Student: The target is a cupin from Bacillaceae.

Its sequence is: MKIYSFKQNTGKSIQKFNSQHVSIHPLLKPDEPFQIGYFYLEANSVLGMHPAMCDQLLMITSGSGWVRVEGEEKIVVEPGMAVFWEEGEMHESGSEDGMTAIVAEGSRLDPERYLPTN

The starting nanobody, numbered sequentially along its chain, is: EVQLVESGGGVVQPGGSLRLSCAASGFTISRYSLYWYRQAAGIERELIARISSHGTAYYVDSVKGRFTISRDNSENTMYLQMNSLRAEDTGLYYCAKNQFKDFFSSSTIWGQGTLVTVSS

Predicted complex (target, then binder):
């Protein structure tokens, strides 16, 4: 498991088109087909321990929660953090107070292309 | 057509070594995780090792430190180096590739298997 950042301070300011006070943080540019989902983790939720079906990048958008891999302790996650699991990694996630996240899934994701380590 | 072909199985004494090969065709292995499974008589196939598309290896406890998974992307081939072999390592060895379908869903592409017999 690797943890990255997409917080605004590492993003790109947009100057084109007379834009003002706008920035973008590039996330991924996969070369293979991939899919995107949106997770809703309610208060006191657990998405139980399971293997990643493919490479997975979980991008925290609101709230707070935790992630872990098998045999390791929980890591606290908050908005602007991205969690990466390679295909086959046993992992678990949850939230005490509620959390939302975007997940991108594909045969090969290269988060280091755009994302600094957290 | 996607195919996986295992080779390198045989008969070996306890404590011996074997190297298995998995030749892939119909896809480029560099973009996928690859797996070794084994099947002993009367038992379901069990995962023993995987190597990610990023080169990260994983092993189950029963083979950790004795087996080494590797890949050669230029030859489109995966390997399993098996050292310090034991009678319990006897079985049919399969290479495999996952194909994800949807969220929480995938299917597996299997080779035909190669037989490893560890006998005294």
């Amino acid at each position: 498991m690797k943890i990255y950042s997409f917080k605004q301070n590492t993003g790109k300011s947009i100057q084109k088109f007379n834009s003002q006070h706008v920035s973008i943080h590039p996330l991924l540019k996969p070369d293979e087909p991939f899919q995107i989902g949106y997770f809703y983790l309610e208060a006191n939720s657990v998405l139980g321990m399971h293997p990643a079906m493919c490479d997975q990048l979980l991008m925290i958008t609101s709230g707070s929660g935790w992630v872990r891999v098998e045999g390791e302790e929980k890591i606290v996650v908050e908005p602007g953090m991205a969690v990466f699991w390679e295909e086959g990694e046993m992992h678990e996630s949850g939230s005490e107070d509620g959390m939302t996240a975007i997940v991108a899934e594909g045969s090969r994701l290269d988060p280091e292309r755009y994302l600094p380590t957290n | 057509e996607v195919q996986l072909v295992e080779s390198g199985g045989g008969v070996v004494q306890p404590g011996g070594s074997l190297r298995l090969s998995c030749a892939a065709s119909g896809f480029t292995i560099s973009r996928y995780s690859l797996y070794w499974y084994r099947q002993a008589a009367g038992i379901e196939r069990e995962l023993i090792a995987r190597i990610s598309s990023h080169g990260t290896a994983y092993y189950v406890d029963s083979v950790k430190g004795r087996f080494t998974i590797s890949r050669d992307n230029s030859e489109n081939t995966m390997y399993l180096q098996m050292n310090s072999l034991r009678a319990e390592d006897t079985g049919l060895y399969y290479c495999a590739k996952n194909q994800f379908k949807d969220f929480f869903s995938s299917s597996t592409i299997w080779g035909q298997g190669t037989l490893v017999t560890v006998s005294s």

All structures and binding effects here come from computation, not experiment.

The first design is N98Q/S106G, in the binder's CDR3. N98 hydrogen-bonds to target E87, and S106 rests against target M53. What happens?

Tutor: The pair is predicted to be deleterious, so the starting sequence remains the working design. Q98 only grazes target M53 and E87, G106 hardly reaches M53, and CDR2 loses hydrogen bonds to target R108 and L109. The longer amide may fit poorly and glycine offers less surface, but their effects can't be separated.

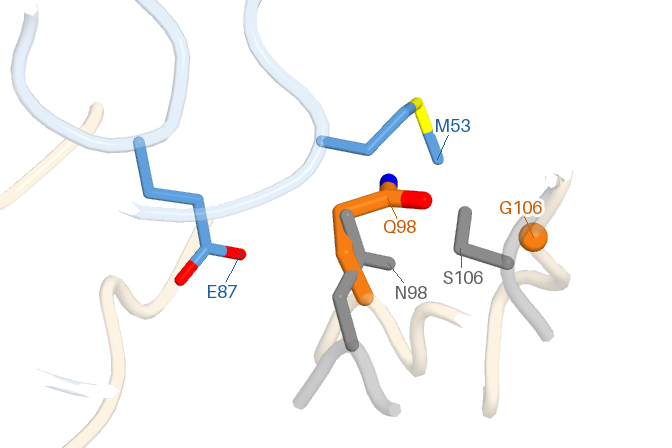
N98Q/S106G is shown near target M53 and E87, with old side chains gray, new ones orange and target residues blue. The close-ups each come from a single predicted structure, whose polar contacts are dashed; the text follows the consensus of the predictions, so the two can differ.

Student: Binder D102, also in CDR3, only brushes target Q35. What about D102G?

Tutor: It is predicted to be strongly deleterious, and no reliable bound arrangement emerges. So faint a contact doesn't explain that; perhaps glycine makes the loop too flexible to position the neighboring phenylalanines.

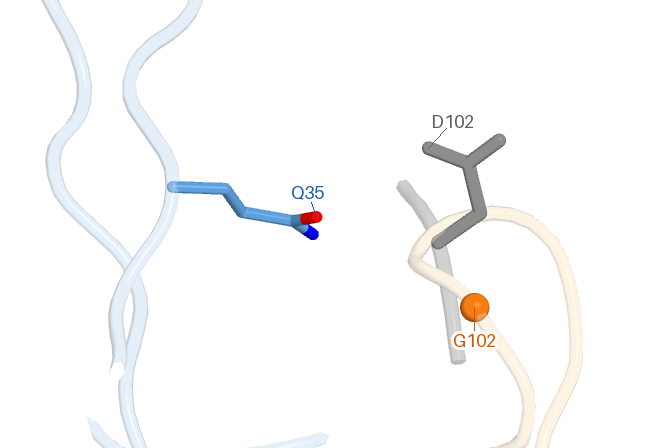
D102G is overlaid on the earlier design's pose beside target Q35.

Student: In CDR2, R50 lies against target G88 and hydrogen-bonds to its backbone. How does R50K fare?

Tutor: This swap is predicted to be strongly deleterious, leaving the binder's placement uncertain. Lysine keeps the positive charge, so arginine's reach or its flat guanidinium group probably matters.

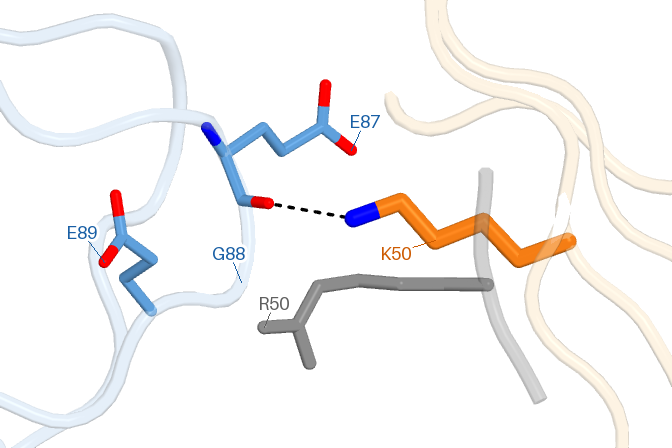
R50K is shown with target E87, G88 and E89.

Student: In CDR1, Y32 sits against target S107. What does Y32H do?

Tutor: It is predicted to be beneficial and enters the working design. The smaller histidine ring sits against the same serine, so the contacts don't reveal why.

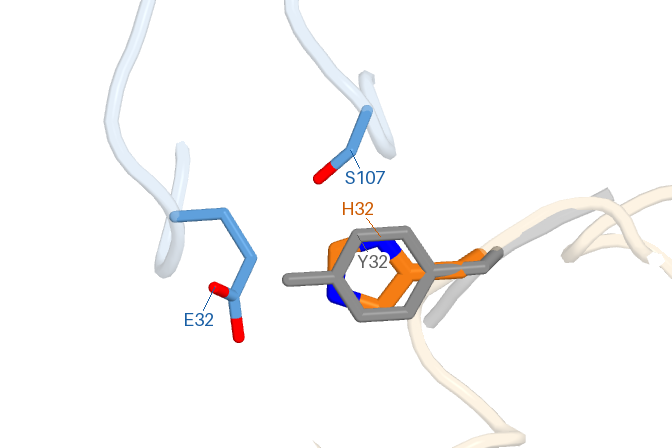
Y32H is shown near target E32 and S107.

Student: Next is H54Y in CDR2. The histidine hydrogen-bonds to target D55 and the L109 backbone, and nestles against F84, E86 and R108.

Tutor: The swap is predicted to be neutral, so H54 stays. Tyrosine keeps the D55 bond and the packing, leans on D55 too, and bonds to the backbone of target D110 instead of L109. Either polar ring seems to suit this site.

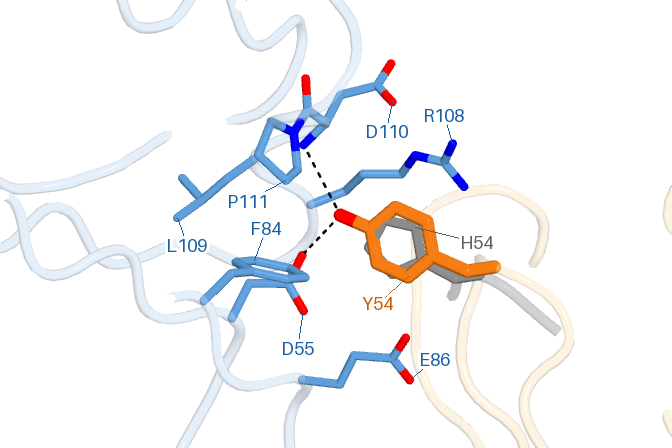
H54Y is shown among target D55, F84, E86, R108, L109 and D110.

Student: In the working design, binder R50 still lies against target G88. What about R50Y?

Tutor: Tyrosine there is predicted to be strongly deleterious, with no dependable binding pose. Neither an aromatic ring nor lysine's charge replaces arginine, which suggests that its particular combination of shape and charge is needed.

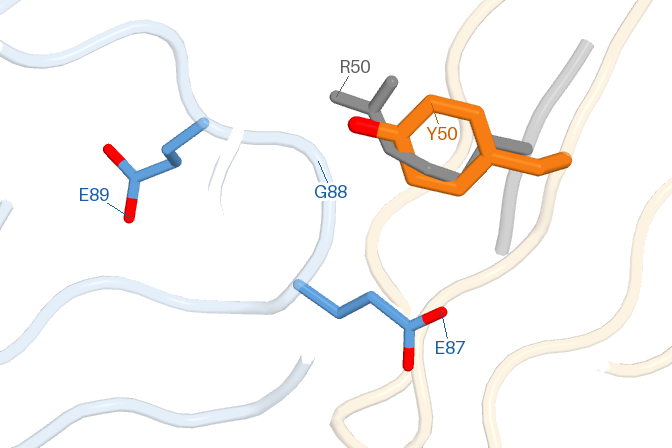
R50Y is shown beside target E87, G88 and E89.

Student: And S106V, where the binder's serine touches target M53?

Tutor: That is predicted to be neutral, and serine is retained. Valine touches M53 as well, while binder F100 picks up contact with target F34. The serine hydroxyl appears dispensable beside this nonpolar methionine.

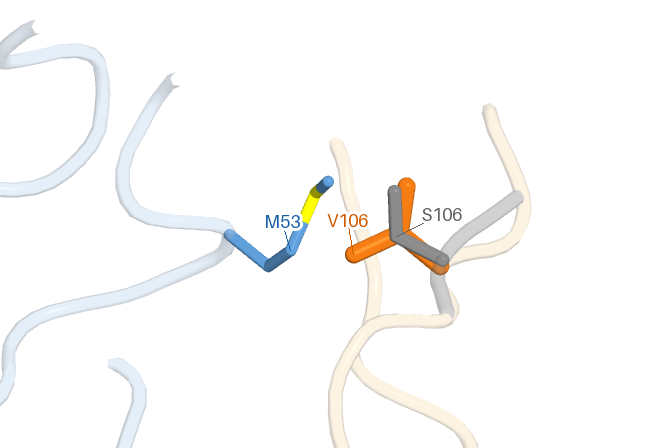
S106V is shown next to target M53.

Student: Binder H32 contacts target S107, while binder S53 rests on target R108 and bonds to it through its own backbone. What comes of H32S/S53N?

Tutor: This design is predicted to be deleterious and is set aside. S32 has no lasting contact with the target, although N53 keeps the R108 bond and adds others to target D55 and the S107 backbone. Losing the ring at 32 may outweigh those additions, but neither swap is tested alone.

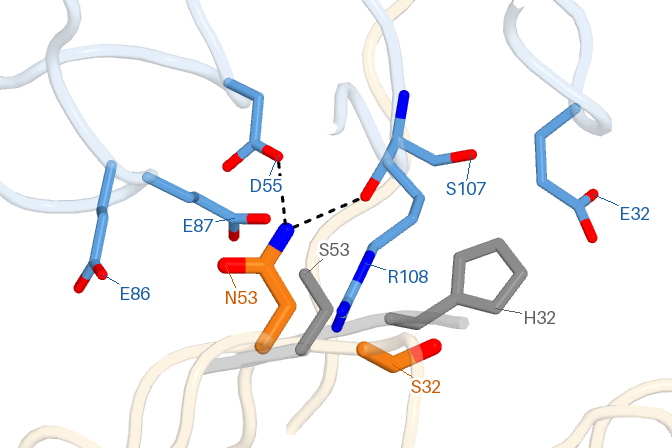
H32S/S53N is shown with target residues including D55, S107 and R108.

Student: F103 in CDR3 lies across target strand residues Q35, I36, G37 and E105. How does F103L do?

Tutor: It is predicted to be strongly deleterious, and the complex can't be modelled with confidence. Leucine is still hydrophobic, so this surface probably calls for a broad, flat ring.

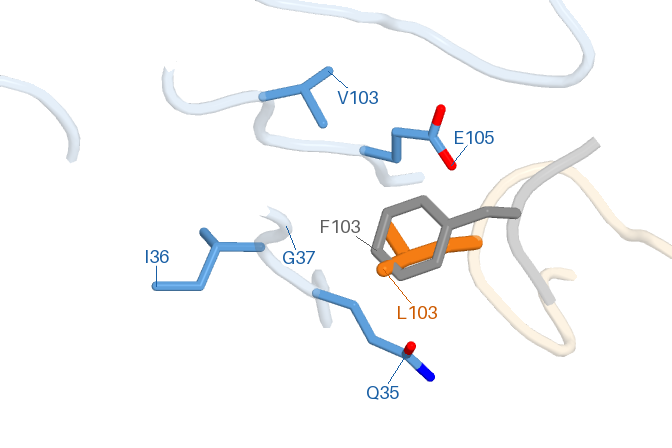
F103L is shown against target Q35, I36, G37, V103 and E105.

Student: Now N98L/F100Y. Binder N98 hydrogen-bonds to target E87, and binder F100 presses against target Q35, C54 and G106.

Tutor: The combination is predicted to be beneficial and becomes the working design, with H32 retained. L98 rests against E87, while Y100 contacts target M53, C54 and E105 and hydrogen-bonds to E105. Binder S33 also gains a bond to the target's E87 backbone, and binder D102 to target Q35. Plausibly the tyrosine hydroxyl suits the carboxylate while leucine fills space, though the credit belongs to the pair.

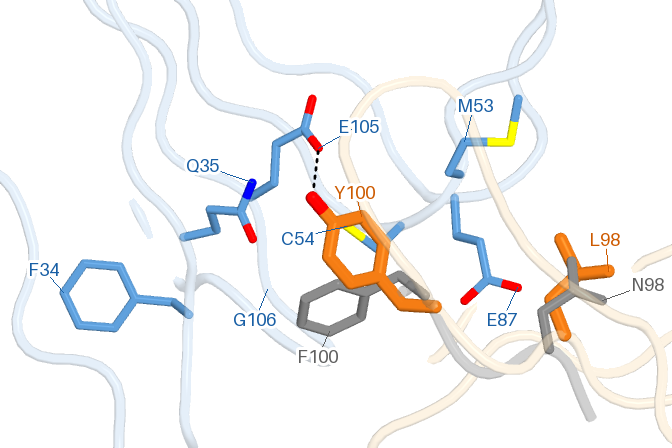
N98L/F100Y is shown with target residues including Q35, M53, C54, E87 and E105.

Student: The backbone of S30 in CDR1 bonds to target R108, and binder S53 now only skims target D55, S107 and R108. What about S30N/S53T?

Tutor: Together they are predicted to be strongly deleterious, so both serines stay. N30 loses the hydrogen bond and scarcely meets R108, while T53 just brushes D55 and S107. Larger side chains may keep these loops from settling around R108, though such modest contact changes hardly explain so large an effect.

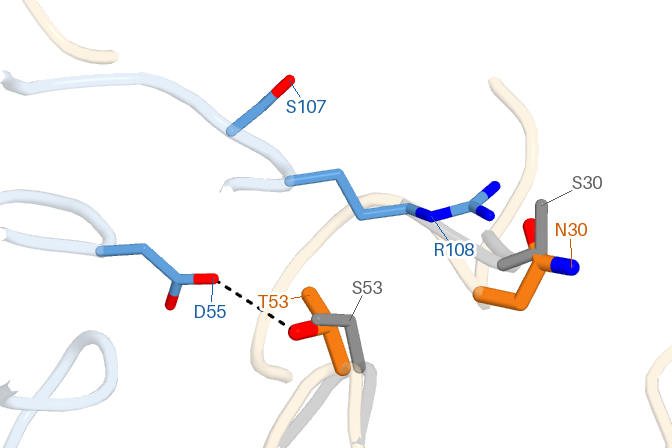
S30N/S53T is shown near target D55, S107 and R108.

Student: Binder H32 now makes only glancing contact with target S107. What if H32Y restores the tyrosine?

Tutor: The reversal is predicted to be neutral, so H32 remains. Tyrosine makes fuller contact with S107 without an evident gain. Histidine's earlier advantage apparently depends on the rest of the binder.

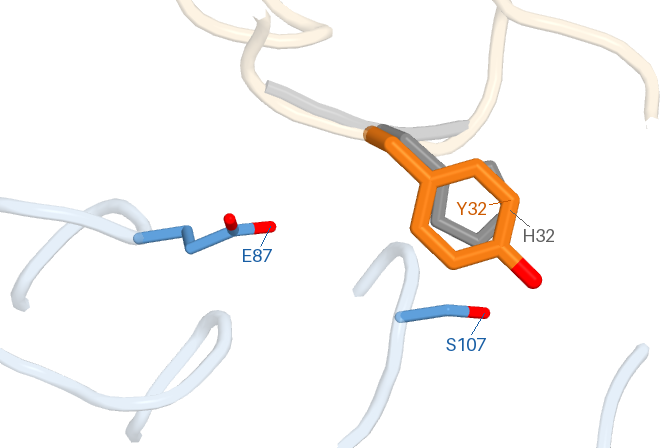
H32Y is shown with target E87 and S107.

Student: S33 in CDR1 sits against target E87 and bonds to its backbone. What does S33A do?

Tutor: Alanine is predicted to be neutral and isn't adopted. It keeps the packing on E87 without that hydrogen bond, suggesting that the hydroxyl contributes little overall.

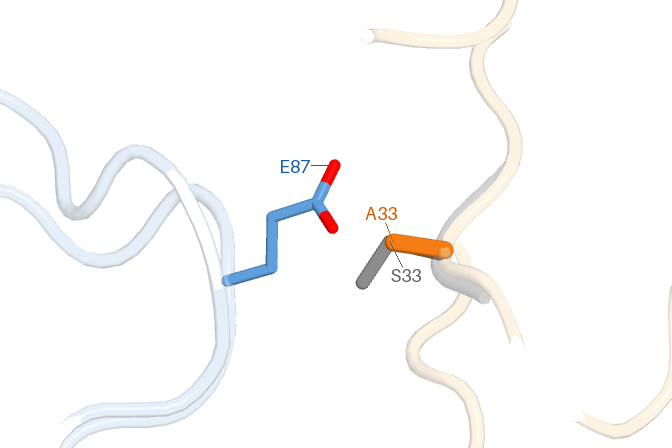
S33A is shown beside target E87.

Student: Binder S33 and L98 both touch target E87, with the serine also bonded to it. How about S33L/L98K?

Tutor: That design is predicted to be strongly deleterious and yields no trustworthy pose. Lysine near glutamate could form a salt bridge, but burying a charge is costly, and leucine may be too bulky at 33. Either swap could be responsible.

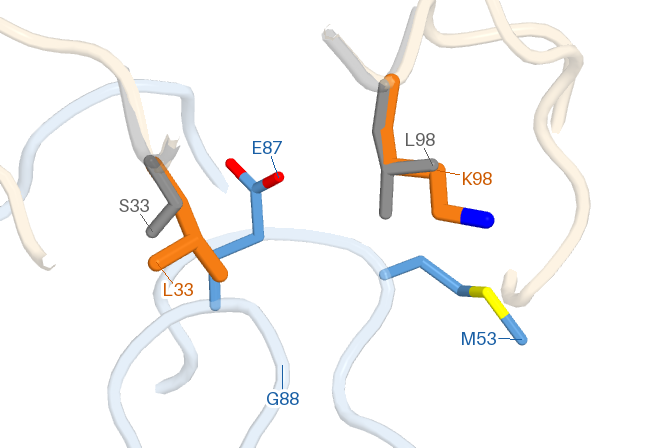
S33L/L98K is overlaid on the earlier design's pose near target M53, E87 and G88.

Student: Then S33G/S52G. Binder S33 has those E87 contacts, and S52 in CDR2 touches and hydrogen-bonds to target E86.

Tutor: The glycines are predicted to be deleterious and are dropped. G33 bonds to E87 through its backbone, but G52 hardly reaches E86 or E87. Binder L98 also loses its E87 contact, though binder S53 gains a bond to target D55. The missing E86 bond or looser loops could account for the decline.

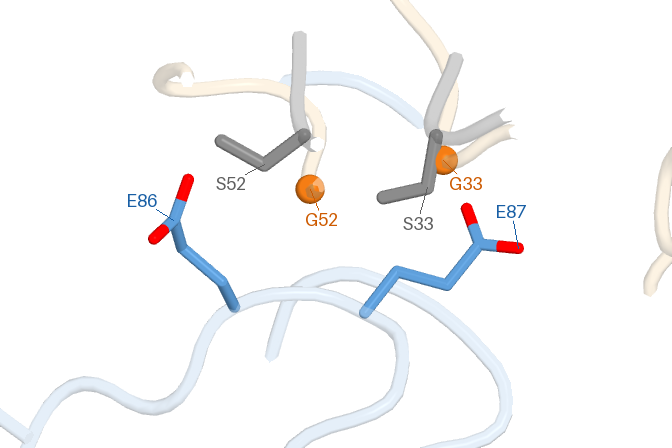
S33G/S52G is shown with target E86 and E87.

Student: What about S52R/F104R? Binder S52 bonds to target E86, and F104 in CDR3 nestles against target F39, L47 and H50.

Tutor: The result is predicted to be strongly deleterious, with no well-defined docking. Arginine at 104 would bring charge into a largely nonpolar patch, and at 52 it may crowd E86 despite their opposite charges. Their individual costs are unknown.

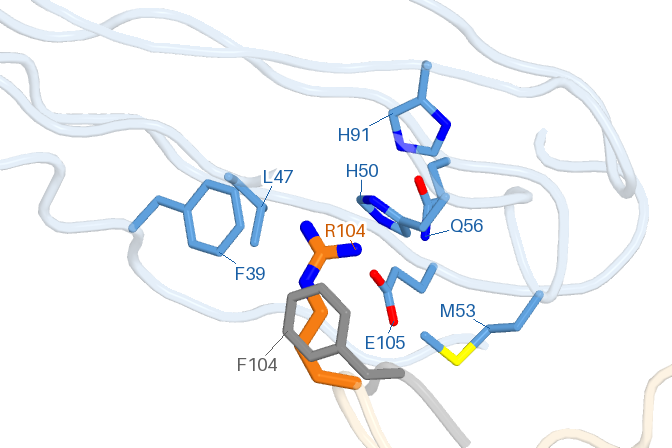
F104R is shown among target residues including F39, L47 and H50.

Student: Next comes H32Y/H54Y. Binder H32 grazes target S107, while binder H54 bonds to target D55 and the L109 backbone and touches F84, E86 and R108.

Tutor: This pair is predicted to be beneficial and joins the working design. Y32 rests against S107. Y54 keeps the D55 bond and the packing, adds packing on D55, and bonds to the target's D110 backbone. The larger rings may fit better together around this target loop. Each swap alone is predicted to be neutral, but that H54Y comparison lacks L98 and Y100, so the gain could also depend on them.

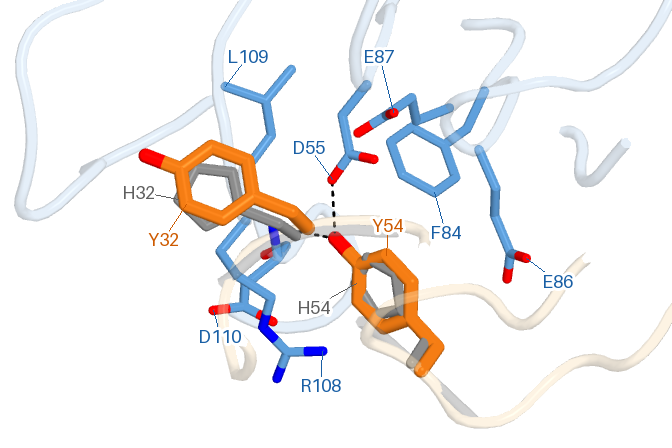
H32Y/H54Y is shown with target residues including D55, F84, E86, R108 and D110.

Student: R31 in CDR1 lies against target E32, S107 and R108, bonding to the side chain and backbone of S107. Binder D102 bonds to target Q35. What does R31D/D102F do?

Tutor: It is predicted to be strongly deleterious. D31 gives up arginine's contacts and puts a negative charge near target E32. F102 touches Q35 without the hydrogen bond, and binder Y100 trades packing on target E105 for Q35. Charge repulsion and lost bonds are plausible causes, but neither swap is isolated.

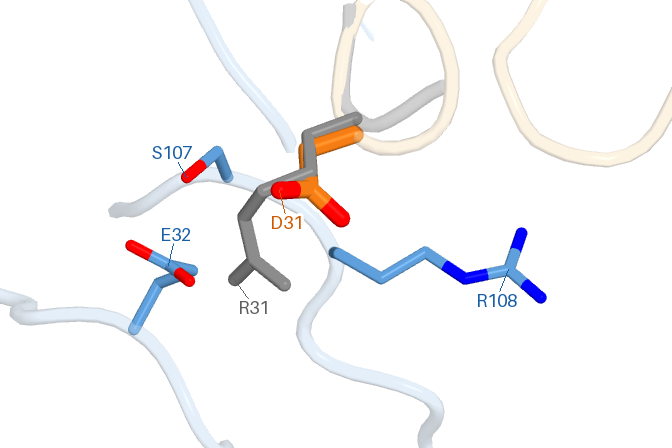
R31D is shown near target E32, S107 and R108.

Student: Which design is best overall?

Tutor: It is the working design carrying H54Y/N98L/F100Y, with position 32 back at its original tyrosine. Relative to the start, this set is predicted to be strongly beneficial, and its interface is modelled with confidence.

Its sequence is: EVQLVESGGGVVQPGGSLRLSCAASGFTISRYSLYWYRQAAGIERELIARISSYGTAYYVDSVKGRFTISRDNSENTMYLQMNSLRAEDTGLYYCAKLQYKDFFSSSTIWGQGTLVTVSS

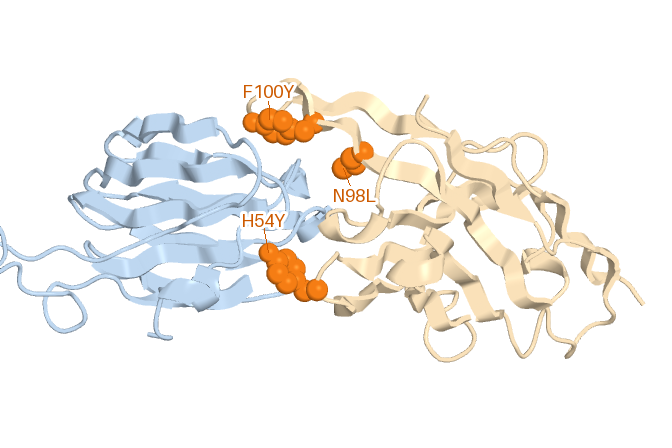
The final complex is shown with the target pale blue, the binder pale orange and side chains that differ from the start as orange spheres.

Student: What does this target want from a binder?

Tutor: In CDR3, the predictions favor aromatic side chains: F103 across target Q35 to G37, F104 against target F39, L47 and H50, and Y100 bonding to target E105, paired with L98 against target E87. They also favor keeping binder D102 beside target Q35.

In CDR2, they favor arginine at 50 against target G88, small serines at 52 and 53 by target E86 and R108, and a polar ring at 54 reaching target D55, with tyrosines at both 54 and 32 in the best combination. In CDR1, they favor keeping S30, R31 near target E32 and S107, and a ring at 32. Binder position 33 accepts serine or alanine, and 106 accepts serine or valine.

The predictions argue against even the conservative swaps R50K and F103L, and against glycine at 102. With less certainty, because those swaps come in pairs, they also disfavor glycine at other contact positions, extra bulk at binder 30, 33, 52 or 53, negative charge beside target E32, and positive charge at binder 98 or 104.